Client: The target is a glutaredoxin domain-containing protein from Acrobeloides nanus: MFYLKISAGLFGLLSIINLTYGLKCPKISPCISPEDKSLRKEIDIAVKNHTVTVFSRTTCPFSKRVKAILRDNYHIKDLFIVEIDLHENMCGMLDCLNAESGIHTVPQVFVSGKFLGNHDIIKKLFESGLLDEILVDAKAI

My starting nanobody, numbered sequentially, is: QVQLQESGGGLVQAGGSLRLSCAASGNTNILAIMGWYRQAPGKEREFVAAITWWGSTKYADSVKGRFTISRDNAKNTVYLQMNSLKPEDTAVYYCASLSGNYWGQGTQVTVSS

Folding the sequences together gives this model.
């Protein structure tokens, strides 16, 4: 049994768990496949139908900070948050966001369909007071 | 991937004017915040002016009242009108898309006494 059976069984379970649990997006893809068309449409709907859209991961500290900046300091009329780690195809979403914004990370903030910035840009805009002016000009507040 | 191409630099006498242009091509979704920076020899690159897609502007104190940033969204072009130029305005001027952290190659502005 015992020794080999237990070792093989435990290794197989750990391998499966690690594959499903630790999967990363192995390569950036150009977002051109037929399956990507649906993801592009989903992104387009989110950014065009909402004044402010944030693509985020629920566990990402930078995503949390950006959401806090927006929620705590502004009364944004139409703030839409997409948690991509809850999406069935997170990696495809990131690939298609990269085609839209030029970056393959979250957070990504869009205002009236235009890519505004990642966490570092939003923080700089907030600290300088320019974020307030952008949100007023876009009629988000 | 966007390409930013500056133009309009050159040599001008103190008190004169220049107009810089920055034409953007490629992925124009990342042009929400455009700006101008400058770098004089031996100095750090410094902020000059920024403009949002929606028209809000911001200026460094050193250029307020003399420089005007503007944009033509239909042409994806940003401008810097520089009036009352001083020798200390001598620098390489860079156009940037601050949303996507993209930079042009720069254009030289030289203001002679």
């Amino acid at each position: 049994m015992f020794y080999l059976k237990i070792s093989a069984g435990l290794f197989g379970l750990l391998s499966i768990i690690n594959l499903t649990y630790g999967l990363k997006c192995p390569k950036i893809s150009p977002c051109i496949s037929p399956e990507d068309k649906s993801l592009r449409k989903e992104i387009d709907i989110a950014v065009k139908n909402h004044t402010v859209t944030v693509f985020s991961r629920t566990t990402c500290p930078f995503s949390k900070r950006v959401k806090a900046i927006l929620r705590d300091n502004y009364h944004i009329k139409d703030l839409f948050i997409v948690e991509i780690d809850l999406h069935e195809n997170m990696c495809g979403m990131l690939d298609c966001l990269n085609a839209e914004s030029g970056i393959h990370t979250v957070p990504q903030v869009f205002v009236s369909g235009k890519f505004l910035g990642n966490h570092d840009i939003i923080k700089k805009l907030f600290e300088s007071g320019l974020l307030d002016e952008i949100l007023v000009d876009a009629k988000a507040i | 991937q966007v390409q930013l191409q500056e133009s309009g630099g050159g040599l001008v006498q103190a008190g004169g004017s220049l107009r810089l242009s920055c034409a953007a091509s490629g992925n124009t979704n990342i042009l929400a915040i455009m700006g101008w920076y400058r770098q004089a020899p031996g100095k750090e690159r410094e902020f000059v002016a920024a403009i949002t897609w929606w028209g809000s502007t911001k200026y460094a104190d050193s250029v307020k009242g003399r420089f005007t940033i503007s944009r033509d969204n239909a042409k994806n072009t940003v401008y810097l009108q520089m009036n009352s130029l001083k020798p200390e305005d001598t620098a390489v001027y860079y156009c940037a898309s601050l949303s996507g952290n993209y930079w042009g190659q720069g254009t030289q502005v030289t203001v002679s006494s």

Consultant: All structures and binding effects here are computed, so treat them as reasonable guesses rather than measurements.

Client: Suppose S56K+L98T were introduced into the binder. What would happen?

Consultant: Binding would probably weaken. S56 in CDR2 hydrogen-bonds to the target's D137, whereas lysine lies against target L130 and E133 without making that bond. Position 98 in CDR3 only grazes target I121 either way. The lost bond is a plausible cause, though the edits aren't separated.

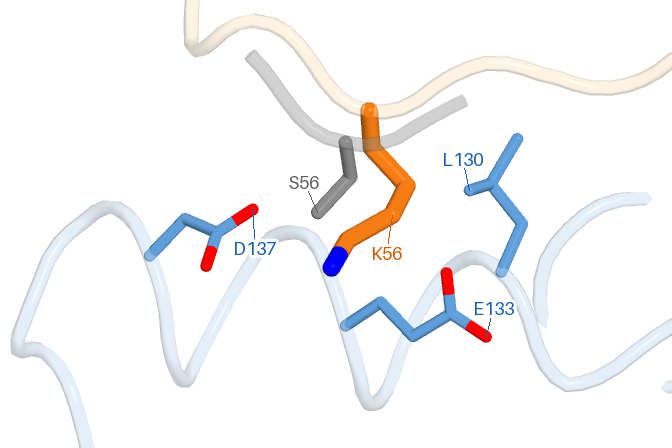
S56K beside target L130, E133 and D137, with the old side chain gray, the new one orange and target residues blue. Each close-up shows one of several predicted models, with close polar atoms joined by dashes; the discussion ignores those that don't recur across predictions.

Client: Could N29I+G55D give the binder a tighter hold?

Consultant: No, the predicted hold is far looser, with no reliable binding position. N29 in CDR1 pairs backbone to backbone with target F115, and a branched isoleucine might disturb that. G55D puts a negative charge near the target's acidic D137 and removes a flexible glycine. Either could be responsible.

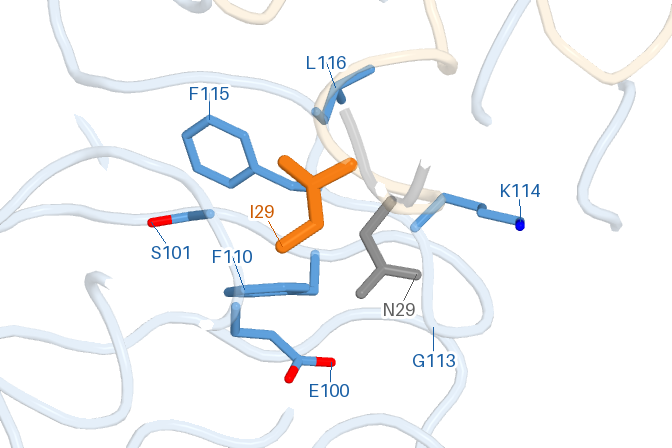
N29I laid onto the earlier pose, near target G113, K114 and F115.

Client: Can A32Y be regarded as beneficial for engaging the target?

Consultant: No, it is predicted to be highly detrimental. A32 in CDR1 rests against target L116, and with tyrosine no convincing complex emerges. I infer that there is too little room here for an aromatic ring.

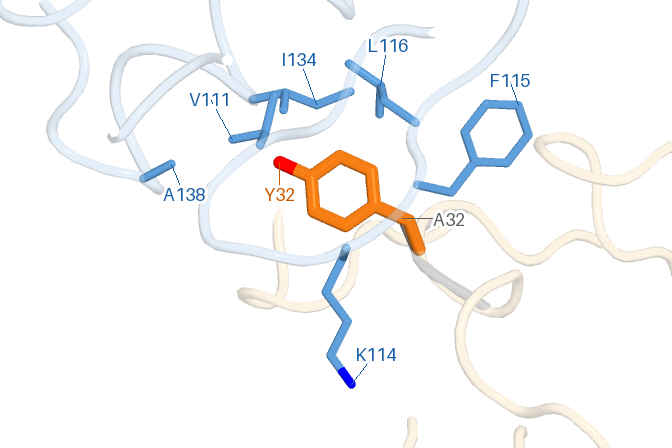
A32Y laid onto the earlier pose, near target K114, F115 and L116.

Client: Does S56I weaken the interaction?

Consultant: Yes, it is expected to weaken it, and the binder's placement becomes uncertain. Isoleucine has no hydroxyl to bond with target D137, and it brings a greasy group toward an acidic patch. This lone edit suggests that a hydrophobic side chain suits the spot poorly.

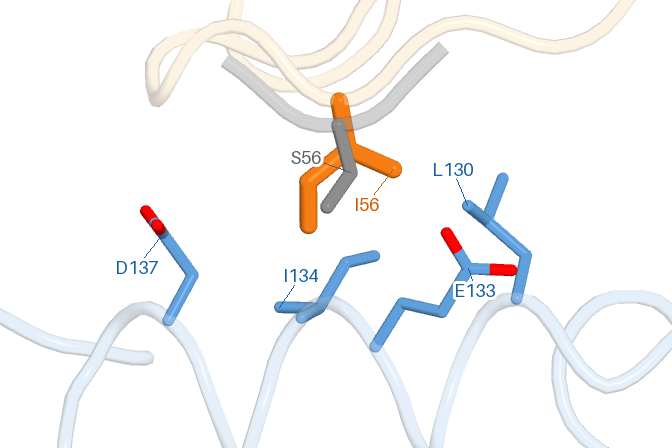
S56I beside target E133, I134 and D137.

Client: Should I prioritize N29H+W54M when choosing binders to make?

Consultant: No, predicted binding falls sharply, leaving no dependable pose. W54 in CDR2 spans target V111, K114, I134, D137 and A138, between a strand and a helix. Slender methionine probably can't cover that surface as the broad ring does. But histidine also replaces N29 beside target F115, so the blame may be shared.

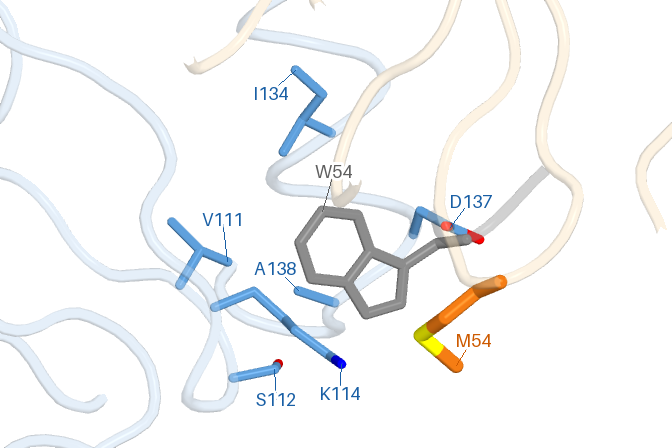
W54M among target V111, K114, I134, D137 and A138.

Client: Suppose I introduce I30Y+Y102S. What happens?

Consultant: Binding would probably weaken greatly. I30 in CDR1 sits against target S101, while the binder's Y102 in CDR3 just brushes target G102. The variant has no trustworthy placement, and those modest contacts don't explain why.

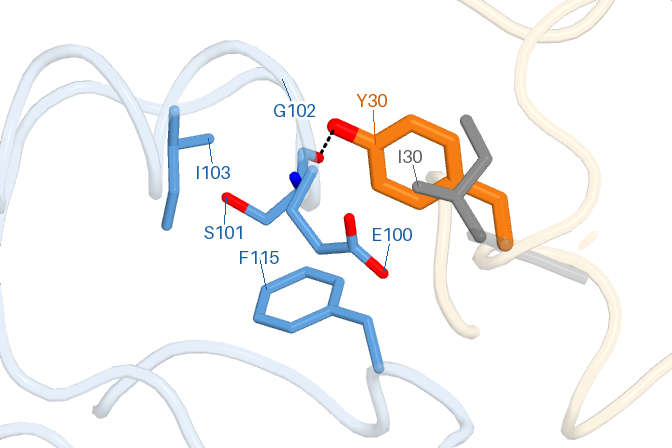
I30Y near target E100, S101 and F115.

Client: Could I30Y+G100T tighten the hold?

Consultant: Yes, a tighter hold is predicted, making this the best design so far. Where isoleucine reached only target S101, tyrosine also meets E100, F110 and F115. In CDR3, the binder's G100 had no steady contact, but threonine leans on target F115. Binder N27 gains a hydrogen bond to the target's E100 side chain, while binder A32 eases off target L116.

Enclosing the aromatic F115 from two loops probably helps. Since I30Y also appeared in the previous variant, its partner edit evidently matters, and tyrosine alone can't take the credit.

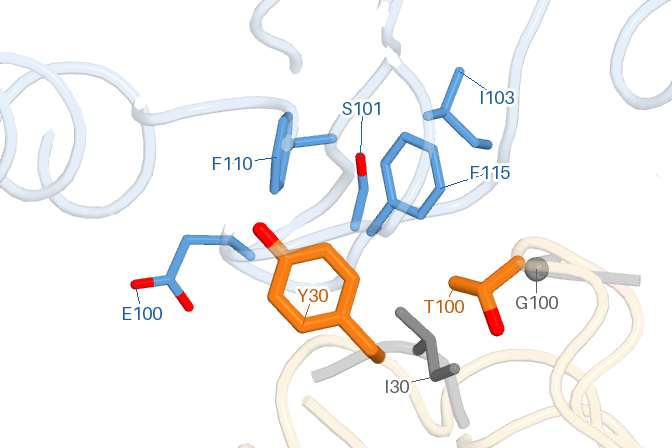
I30Y+G100T around target E100, S101, F110 and F115.

Client: With those two carried forward, can S56W+K58P be considered beneficial?

Consultant: No, it looks severely detrimental in the predictions, with no credible docking. Binder S56 now hydrogen-bonds to both target E133 and D137. K58, also in CDR2, bonds to the backbone of target S128 and rests on L130. Bulky tryptophan is unlikely to reproduce serine's bonds, while proline removes lysine's reach and may distort the backbone.

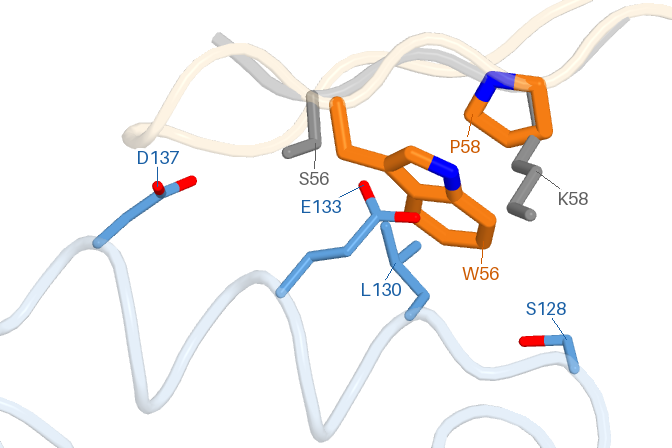
S56W+K58P laid onto the earlier pose, near target S128, L130, E133 and D137.

Client: Does N27D+Y30F weaken the interaction?

Consultant: Yes, considerably, according to the predictions. N27 in CDR1 donates a hydrogen bond to target E100, whereas aspartate sets one negative charge beside another. Phenylalanine at 30 keeps target E100 and S101 but loses F110 and F115. Charge repulsion and reduced packing could both contribute.

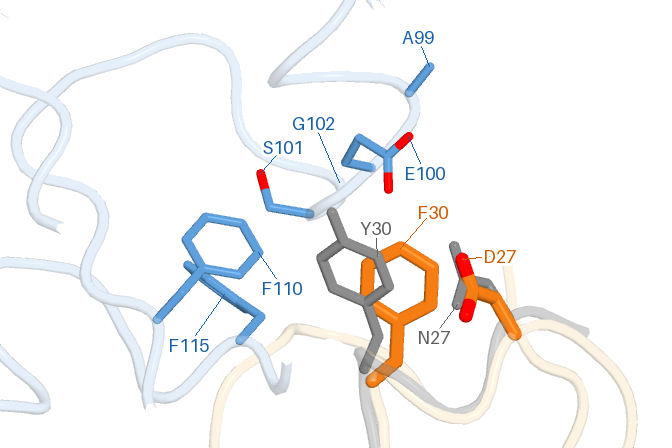
N27D+Y30F near target E100, S101, F110 and F115.

Client: Should I prioritize N29L+T52V?

Consultant: No, expected binding drops steeply, and the pose becomes unreliable. T52 in CDR2 nestles against target L130 and I134, so the similarly shaped valine seems mild, although it lacks the hydroxyl. Leucine removes the polar amide of N29, where the binder pairs with the backbone of target F115. I suspect position 29 more, but can't isolate it.

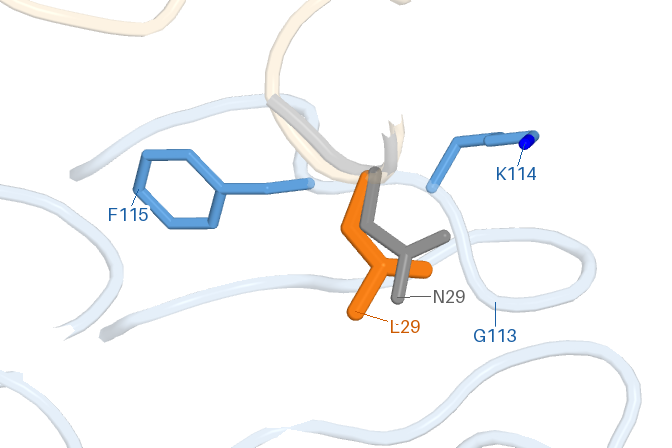
N29L laid onto the earlier pose, beside target G113, K114 and F115.

Client: Suppose I make only L98I. What would binding do?

Consultant: It would likely improve, and this becomes the best design so far. Both leucine and isoleucine merely skim target I121, so the contacts don't explain the gain. Branching closer to the backbone might help shape CDR3, but that is conjecture.

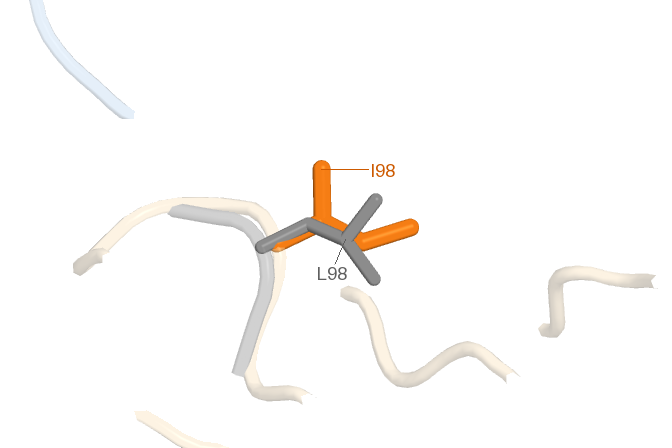
L98I, with no target residue close enough to be drawn.

Client: Keeping that edit, could Y30W+I98F give a tighter hold?

Consultant: No, the modelled hold is much looser, and the binder shifts. Tryptophan hydrogen-bonds to the backbone of target E100 and touches S101 and G102, but gives up F110 and F115. Phenylalanine at 98 still hardly reaches target I121.

Binder N29 gains a bond to target E100 and binder I33 meets target I134, yet binder N27 and S56 lose their bonds to E100 and E133, respectively. The larger rings may push the binder out of its favored seat.

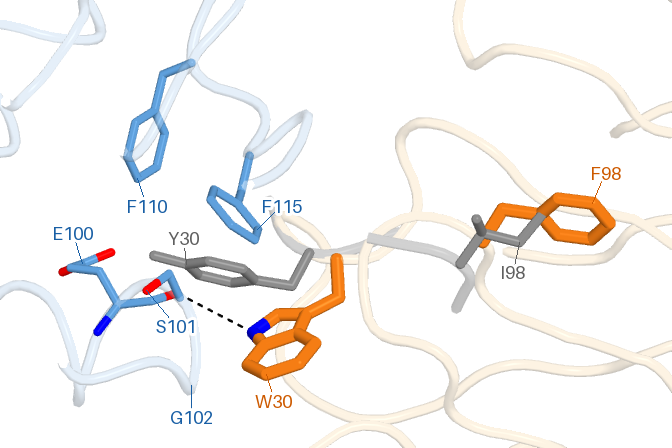
Y30W+I98F with target E100, S101, G102, F110 and F115.

Client: Can T28S+Y102Q be regarded as beneficial?

Consultant: Yes, it is predicted to help, and both edits join the best design so far. Position 28 in CDR1 only brushes target K114, before and after. Glutamine at 102 gives up tyrosine's faint contact with target S101 and G102. The visible gain is a hydrogen bond from binder N29 to target K114, so the benefit may be indirect, through a small loop adjustment.

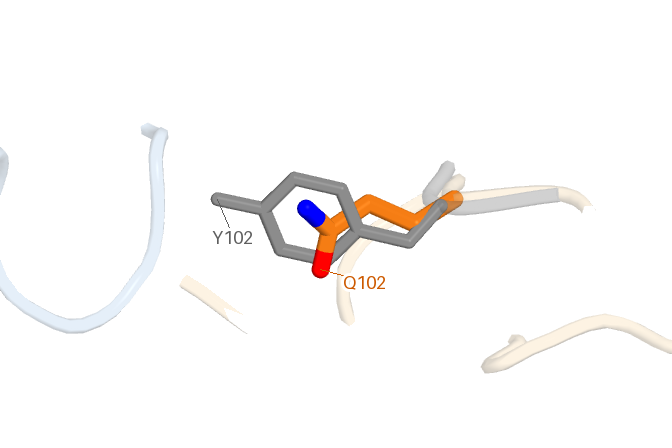
Y102Q with the old binder laid onto the new pose and no target residue close enough to be drawn.

Client: Does N29F+S99L weaken the interaction?

Consultant: Yes, the prediction is far weaker binding with no settled pose. Binder N29 now lies against target G113 and K114, bonds to K114 and retains its backbone pairing with F115. S99 in CDR3 fits against target F115 and L116 and hydrogen-bonds to their backbone. Both replacements are larger and nonpolar, probably a poor match for a strand edge that offers hydrogen bonds.

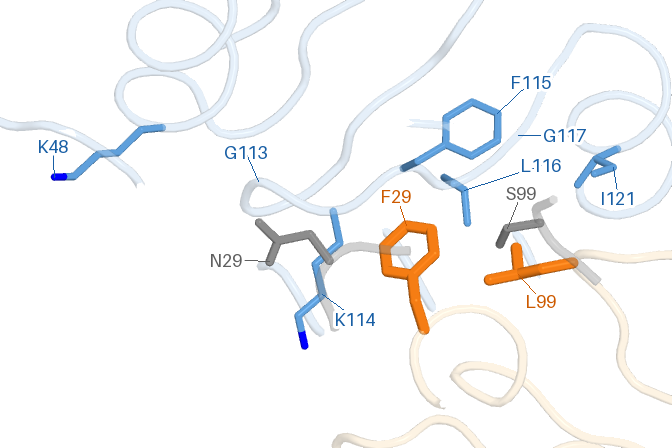
N29F+S99L near target G113, K114, F115 and L116.

Client: Should I prioritize N29Q+S56D?

Consultant: There is no particular reason to, as predicted binding is about unchanged, and the best design so far stays. Glutamine keeps the backbone pairing with target F115, touches F110 and bonds to the backbone of G113 instead of to K114. Aspartate at 56 trades serine's hydrogen bonds for like charges near target E133 and D137.

The binder shifts, losing its N27 bond to target E100 and its K58 salt bridge to target E133. Glutamine's new contacts may offset those costs, so aspartate isn't necessarily harmless.

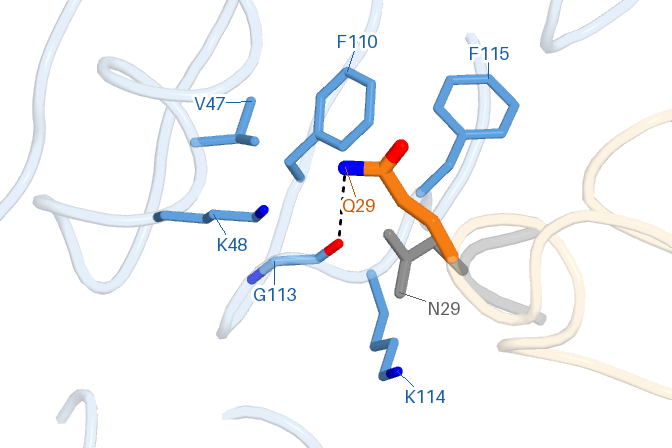
N29Q near target F110, G113, K114 and F115.

Client: Suppose A32S+S99R were introduced. What then?

Consultant: Binding would probably weaken a great deal, with no convincing placement. Binder A32 now only skirts target K114, F115 and L116, and serine is a small change. Arginine is much longer than S99, whose hydroxyl tucks against the backbone of target F115 and L116. Crowding there is my likelier explanation, though neither edit appears alone.

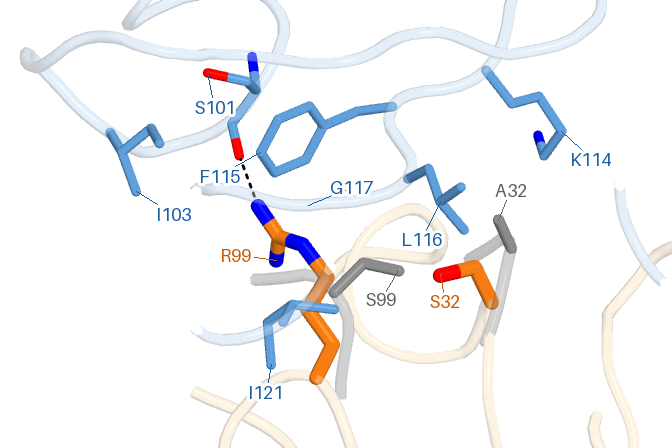
A32S+S99R near target K114, F115 and L116.

Client: Which design comes out best overall?

Consultant: The one carrying T28S+I30Y+L98I+G100T+Y102Q, predicted to bind far better than the start, with a confidently modelled interface: QVQLQESGGGLVQAGGSLRLSCAASGNSNYLAIMGWYRQAPGKEREFVAAITWWGSTKYADSVKGRFTISRDNAKNTVYLQMNSLKPEDTAVYYCASISTNQWGQGTQVTVSS

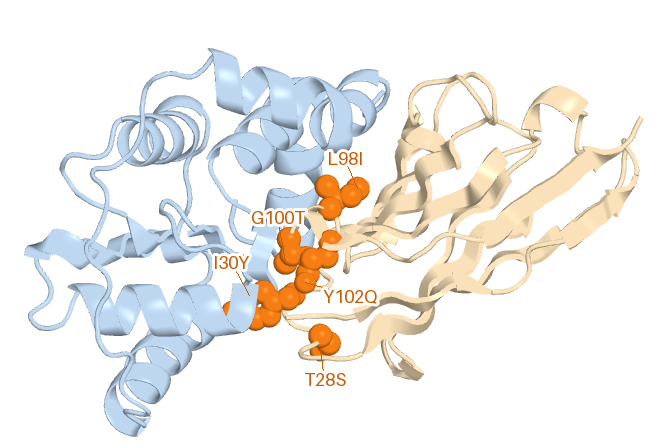
The final complex, with the target pale blue, the binder pale orange and side chains that differ from the start as orange spheres.

Client: What does this target want from a binder?

Consultant: The predictions favor small or polar residues along the target's strand from K114 to L116, with aromatics on either side. On the binder, that means an amide at 29, preferably asparagine, and serine at 99 to bond with the strand's backbone. Tyrosine at 30 and threonine at 100 together enclose target F115, while W54 covers the surface between target V111 and I134.

Toward the target's helices, binder I33 and T52 meet hydrophobic L125, L130 and I134. The acidic target residues favor hydrogen-bond donors or a well-placed positive charge: binder N27 for E100, S56 for E133 and D137, and K58 for E133. Isoleucine is favored at 98, which touches target L10 in the final complex.

The predictions argue most directly against a large ring at 32 and a hydrophobic residue at 56. Less certainly, because the edits came in pairs, they discourage nonpolar or ring-bearing side chains at 29, bulk at 99, replacing Y30 or W54, and acidic residues at 27 or 55.